# Fitting a minibinder to a bacterial Fido domain protein

Our target is a bacterial protein containing a Fido domain, and the sequence we use may be just one domain of it.

Here is the target: MNYLYPDQVLYIHDQVVAVSGGSLGLRDRSILESAVFRPQSSFGGLDLYPDLFTKAAVLCHSLILNHPFVDANKRAAYETLRVFLQINGRDISAKDGDKFDMLLAVSEKKMTVDQIAAWLEAHTKPLR

And here is our starting binder, 63 residues long: VKFSDDEKYLAILIALKIMQEKEKSGSSSSSSSSGRYYPSEESSEAVRLVFKEDSDFYKRLKD

Modelled complex:
């Protein structure tokens, strides 16, 4: 399992802002670190999120809801999610409308981590 | 010029790998102004071109 680090996610955010507009800025580095490291969380030596899609879901969920950035939190969460899947051999394959609906539902607190994971499993293909 | 799927993935991987070396070495992070552990402008330009393919989708995500 390959993971992203906080500076990599900040870099992704900055590139997203560069191509799509908005403001740079990190509201709180501790919030960013918490979101980025959450997929690696363990309890009593057990991996809390053993499945790839569940790990991707908590990463996306935390970035969207915890708002580590001043701007572009949904856009950064999406590209971070996509990059996380790519470094683990998968890529999102869905219509833009379906991706938008999923991200909006997450931001409106209408999707649990397990529901996001199920969506990702249904809309992800092997990278190759 | 359009990148192939393999070229897009490679550009992102190279940029992330550079930053991952920074995280592993820890003690070298104090030289951030040198750019040794930050992707080159060429690498960052390639990453931006990949992300730009989602630009119409991004318009819908803007609050």
């Amino acid at each position: 399992m390959n993971y992203l680090y906080p500076d990599q996610v900040l870099y992704i955010h900055d590139q997203v802002v560069a191509v799509s507009g908005g403001s740079l800025g990190l509201r709180d580095r501790s919030i960013l670190e918490s979101a980025v490291f959450r997929p690696q969380s363990s309890f009593g030596g057990l991996d809390l999120y053993p499945d790839l899609f569940t790990k991707a879901a908590v990463l996306c969920h935390s970035l969207i809801l915890n708002h580590p950035f001043v701007d572009a939190n949904k856009r950064a969460a999406y590209e971070t999610l996509r990059v996380f899947l790519q470094i683990n051999g998968r890529d999102i394959s869905a219509k833009d409308g379906d991706k938008f609906d999923m991200l909006l539902a997450v931001s409106e607190k209408k999707m649990t981590v397990d529901q996001i994971a199920a969506w990702l499993e249904a809309h992800t293909k092997p990278l190759r | 010029v359009k990148f192939s799927d393999d070229e897009k993935y490679l550009a992102i991987l190279i940029a992330l790998k550079i930053m991952q070396e920074k995280e592993k070495s820890g003690s070298s992070s104090s030289s951030s102004s040198s750019g040794r552990y930050y992707p080159s402008e060429e690498s960052s330009e390639a990453v931006r071109l990949v992300f730009k393919e989602d630009s119409d989708f991004y318009k819908r995500l803007k609050d």

The site is mostly helical. One stretch of the target presents Y11, Q15 and V16, with Y5 and D7 toward one end. Another presents E79, R82, V83 and Q86, and a third adds F100 and L103. The binder lays two helices across this surface.

The structures, and the effect of each change on binding, are computed predictions rather than measurements. Every step starts from the best design so far, which we call the current lead.

## The rim and the second helix

We begin with Y9→R in the binder's first helix, and predicted affinity stays about the same. The tyrosine rests against target Q86 and L127. Arginine gives up those contacts and brings its positive charge near target R82. That sounds unfavorable, so the contacts don't explain the tie. We keep the tyrosine.

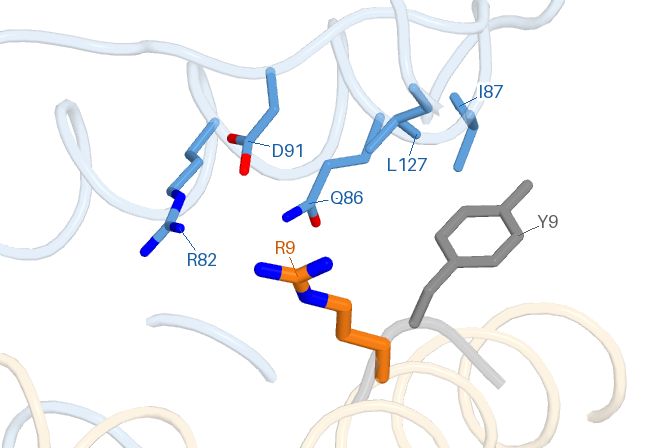
Binder Y9→R, with the old side chain in gray, the new one in orange, and target residues including R82, Q86 and L127 in blue. These views use one predicted model apiece and draw its polar contacts as dashes; the text goes by what most predictions agree on, which may be fewer bonds.

Next come Q20→K and F57→L, and this variant is predicted to bind more strongly than the current lead. Lysine lies against target Y5, as glutamine did. In the second helix, leucine keeps the phenylalanine's contacts with target Y78, K99 and F100 but lets go of D96 and L103. Binder K62 also gains a hydrogen bond to the backbone of target S20. A smaller hydrophobic residue apparently suffices at position 57, though we can't divide the credit. Both changes carry forward.

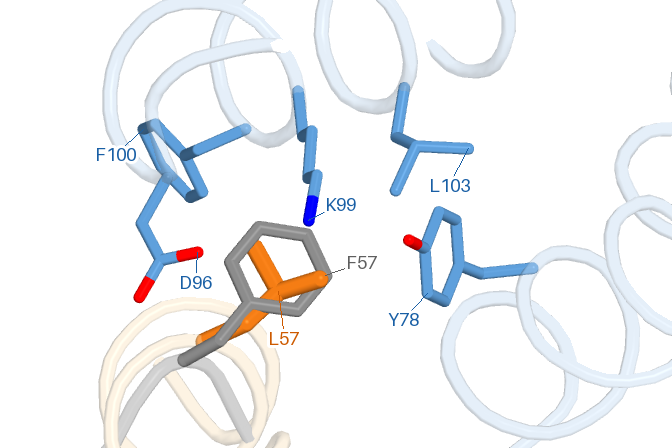
Binder F57→L beside target Y78, D96, K99, F100 and L103.

With V50→F introduced, the binder's computed affinity rises. Valine has no stable contact with the target. Phenylalanine reaches from the second helix to target R82, V83 and Q86, and a backbone hydrogen bond links it to R82. The likely benefit is added buried surface, since even arginine and glutamine have hydrocarbon stems for a ring to lie on. F50 joins the current lead.

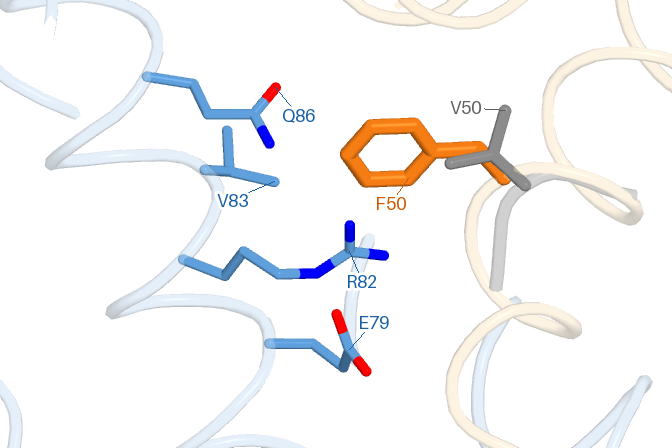
Binder V50→F with target E79, R82, V83 and Q86.

What happens with K20→V is that predicted binding goes down. By now the lysine only grazes target Y5 and Q8, whereas valine settles against Y5. Far along the chain, binder D63 loses its contacts with target A72 and N73. Valine branches close to the backbone and is a poorer helix former, which may outweigh its closer fit. Lysine stays.

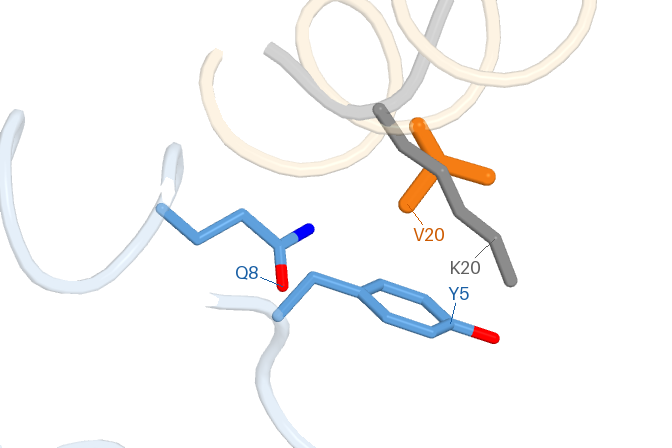
Binder K20→V near target Y5 and Q8.

## Around the central aromatic residues

Now we compare L13→I plus Y58→L with the current lead, and modelled binding is judged about equivalent. Either residue at position 13 just brushes target I87. Leucine at 58 keeps the tyrosine's contacts with target S20, R75 and E79, but loses V16 and the hydrogen bond to E79. That bond therefore looks dispensable, at least in this pairing. Neither change is adopted.

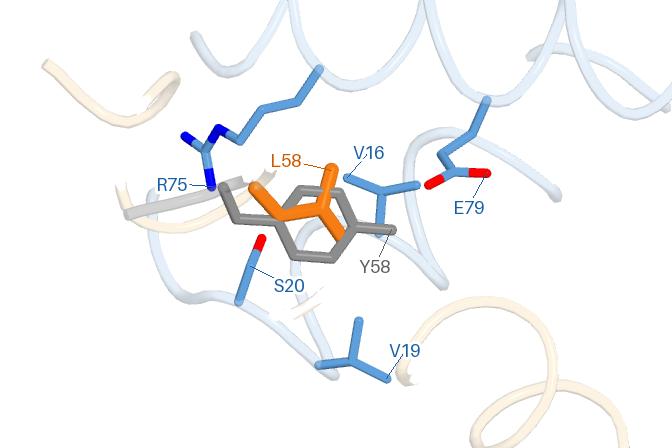
Binder Y58→L among target V16, V19, S20, R75 and E79.

For F51→Y with L57→I, predicted affinity drops sharply. In the current lead, F51 nestles among target I12, Q15, V16, E79 and V83, while L57 meets Y78, K99 and F100. The variant can't be placed reliably on the target, so we have no new contacts to read. Burying a hydroxyl at position 51 could be costly, but isoleucine's different branching could matter too. We keep neither.

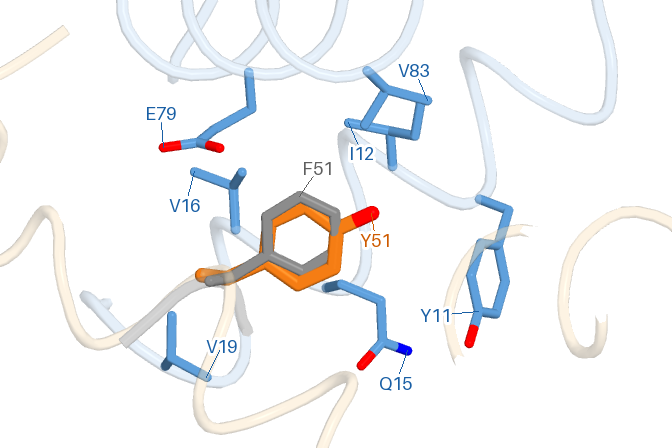
Binder F51→Y with target residues including I12, Q15, V16, E79 and V83.

The variant combining Y9→T, A15→W and F51→V is expected to bind far less strongly than the current lead. Threonine hydrogen bonds to target Q86 and trades L127 for I87. Tryptophan, like alanine, sits against target Y11. Valine at 51 picks up target V19 but loses I12 and V83, and binder V47 comes away from target Y11 and Q15. An underfilled hydrophobic center is plausible, as is crowding by the tryptophan. The current lead stands.

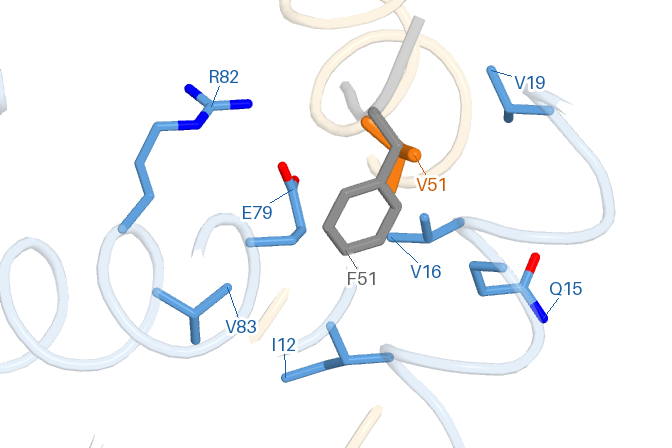
Binder F51→V with target residues including I12, Q15, V16, V19 and V83.

## The target's amino-terminal stretch

With I12→L, E23→Q and S44→N introduced, modelled affinity rises. Leucine covers target V83 just as isoleucine did. Glutamine removes a negative charge from beside target D7, hydrogen bonds to that residue's backbone, and reaches Y5 and P6. Asparagine hydrogen bonds to target Y11, where serine had no lasting contact, and binder Y38 now engages target Y11 and Q15. Less repulsion and more hydrogen bonding probably help, though no change is tested alone. All three go forward.

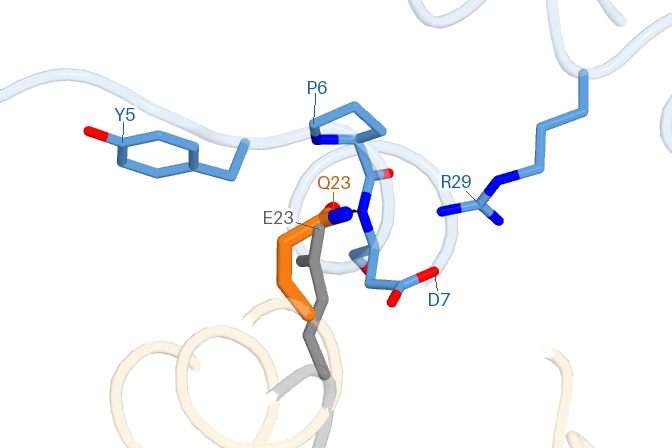
Binder E23→Q beside target Y5, P6, D7 and R29.

What happens with L10→K and M19→I? Predicted binding goes down. Position 10 makes no consistent target contact either way, and isoleucine meets target D7, Q8 and Y11, as methionine does. The neighbors shift, however: binder L16 loses target L4, and binder Q23 loses target P6 and the hydrogen bond to D7. Perhaps flexible methionine lets this helix seat better. We set both changes aside.

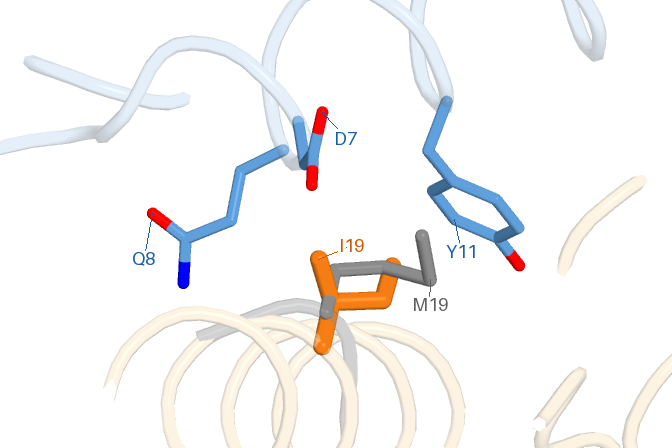
Binder M19→I against target D7, Q8 and Y11.

When Y9→H, M19→P and Y38→L are weighed together against the current lead, computed binding comes out far worse. Histidine only skims target Q86 and L127, without the tyrosine's hydrogen bond. Proline loses the methionine's hold on target D7, Q8 and Y11, and leucine in the loop loses target Y11 and Q15. Proline also tends to break helices, so several losses may be adding up. None is retained.

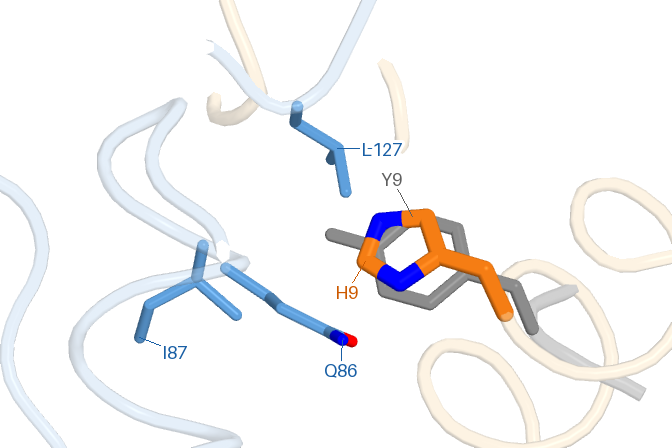
Binder Y9→H near target Q86, I87 and L127.

Predicted affinity for M19→I with Q23→R goes down. Isoleucine again keeps the methionine's partners, and binder L16 again loses target L4. Arginine hardly reaches target Y5 and gives up the glutamine's contacts with P6 and D7. You might expect a salt bridge to target D7, but none appears. Isoleucine is a suspect in both of its pairings, though neither isolates it. We stay with M19 and Q23.

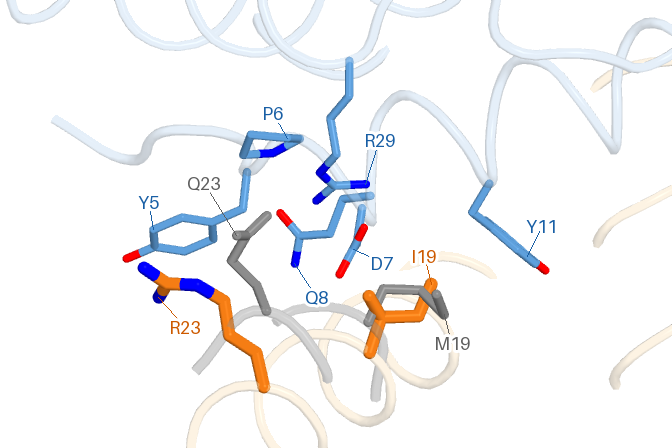
Binder M19→I and Q23→R with target Y5, P6, D7, Q8, Y11 and R29.

## Across both binder helices

Taken together, L12→F, Q23→M and L61→N are predicted to make binding much weaker than in the current lead. No trustworthy arrangement of the complex emerges, so we can only reason from what is replaced. Binder L61 lies against target K74, R75, F100 and L103, where a short polar asparagine would probably fit poorly. Methionine also lacks the glutamine's amide near target D7, and phenylalanine adds bulk by target V83. We discard the set.

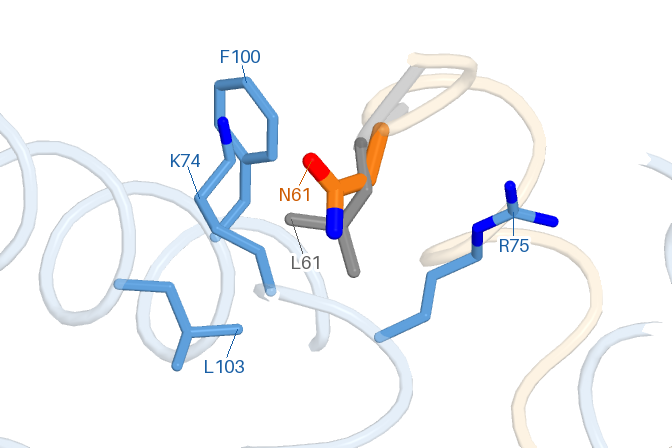
Binder L61→N with target K74, R75, F100 and L103.

With D6→E, K20→E and Q23→R introduced, computed affinity falls steeply. Glutamate at 6 keeps the aspartate's charge but loses its salt bridge to target R128. Position 20 remains marginal, now just grazing target Q8. Arginine contacts target Y5 but again lacks the glutamine's hydrogen bond to D7, and binder M19 loses D7 too. The first helix may be loosening at both ends. The current lead is unchanged.

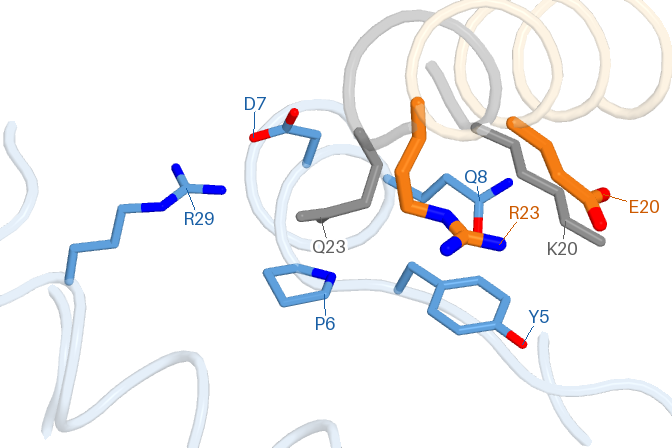
Binder Q23→R and K20→E near target Y5, P6, D7, Q8 and R29.

What happens with L12→G, K20→R and F50→W is that predicted binding goes down a long way. Arginine lies closer against target Y5 and Q8 than lysine does, and tryptophan keeps the phenylalanine's contacts while adding target V83. Glycine, however, loses the leucine's contact with V83, and binder Q23 and Y38 shed contacts as well. Glycine may destabilize the helix, though the larger residues could also shift the fit. We take none of them.

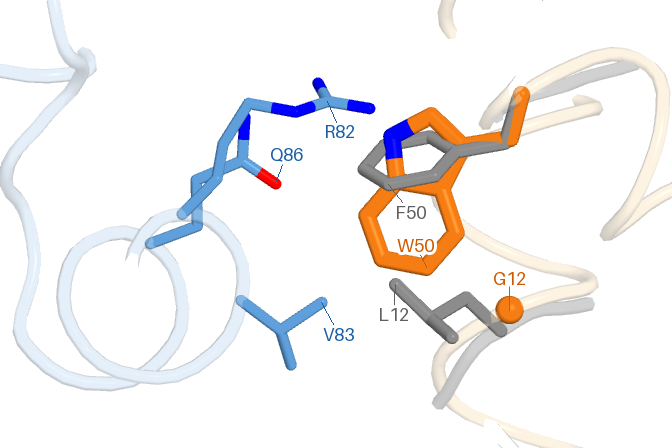
Binder F50→W and L12→G beside target R82, V83 and Q86.

## The surface around target Y11, and the periphery

Now V47→A is compared on its own with the current lead, and its modelled binding is judged far worse. Valine fits against target Y11 and Q15, while alanine scarcely reaches Y11. Elsewhere a few contacts form, but binder D6 loses target R128 and binder L16 loses target L4. Here we can assign the loss to one change, and it suggests that the valine's two methyl groups fill an important space. Valine stays.

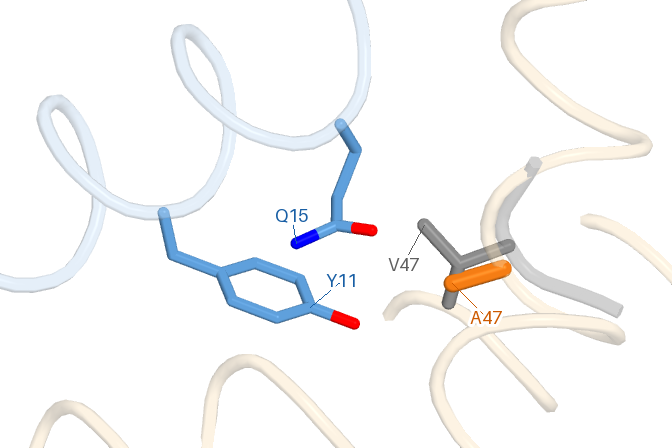
Binder V47→A against target Y11 and Q15.

We return to Y9→R, and on this lead predicted affinity goes down. The tyrosine now hydrogen bonds to the backbone of target Q86, besides resting on Q86 and L127. Arginine also hydrogen bonds to Q86 and touches L127, but no longer lies against Q86, and the salt bridge from binder D6 to target R128 disappears. The same change was neutral earlier, perhaps because the starting design had less to lose here. We keep Y9.

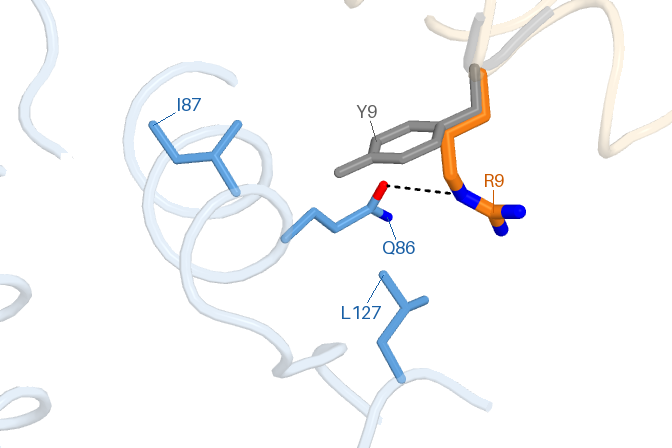
Binder Y9→R with target Q86, I87 and L127.

The K62→A variant is expected to bind less strongly than the current lead. Neither residue, out in the binder's tail, holds a steady contact with the target in this background, and binder K20 actually gains one with target Y5. The contacts leave this result unexplained, and K62 stays.

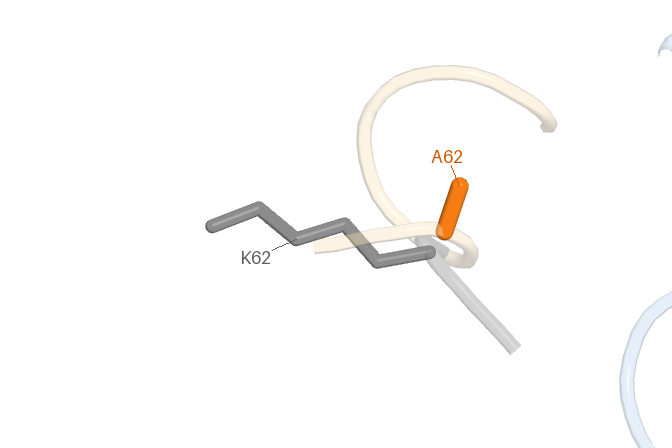
Binder K62→A, with no target residue near enough to draw.

## The whole interface

The best design overall carries I12→L, Q20→K, E23→Q, S44→N, V50→F and F57→L. It is predicted to bind far better than the starting design, and its interface is modelled with confidence.

Here is its sequence: VKFSDDEKYLALLIALKIMKEKQKSGSSSSSSSSGRYYPSEESNEAVRLFFKEDSDLYKRLKD

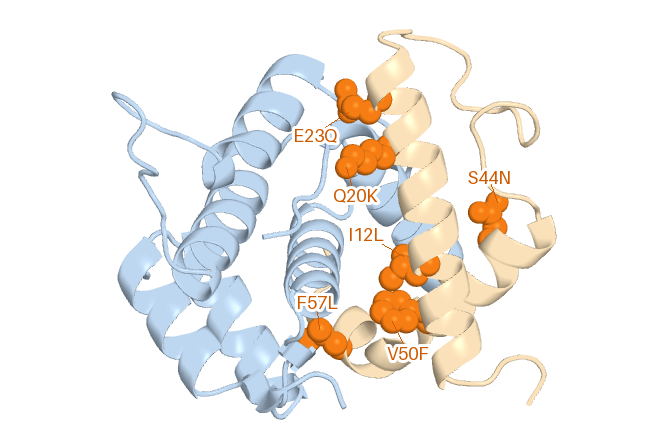
The whole final complex, with the target in pale blue, the binder in pale orange, and side chains that differ from the start as orange spheres.

So what does this target want? The predictions favor a well-filled hydrophobic face on the binder's second helix. The clearest evidence is for valine at 47, against target Y11 and Q15, and phenylalanine at 50, against target R82 and Q86. Combined changes also point to phenylalanine at 51, by target I12 and V16, and leucines at 57 and 61, by target F100. Binder position 58 appears to accept tyrosine or leucine.

Around that core, the favored binder has leucine at 12 on target V83, methionine at 19 on target Q8 and Y11, and tyrosine at 9 on target Q86. Its polar residues have specific partners: neutral Q23 meets target D7, N44 meets target Y11, Y38 meets target Q15, and D6 meets target R128. Most of these preferences rest on grouped changes, so hold them more loosely.

The predictions argue against alanine at binder position 47 or 62, valine at 20, and arginine at 9 in the improved design. Less directly, they disfavor proline or glycine in the first helix, isoleucine at 19, arginine at 23, and smaller or more polar replacements for F51 and L61.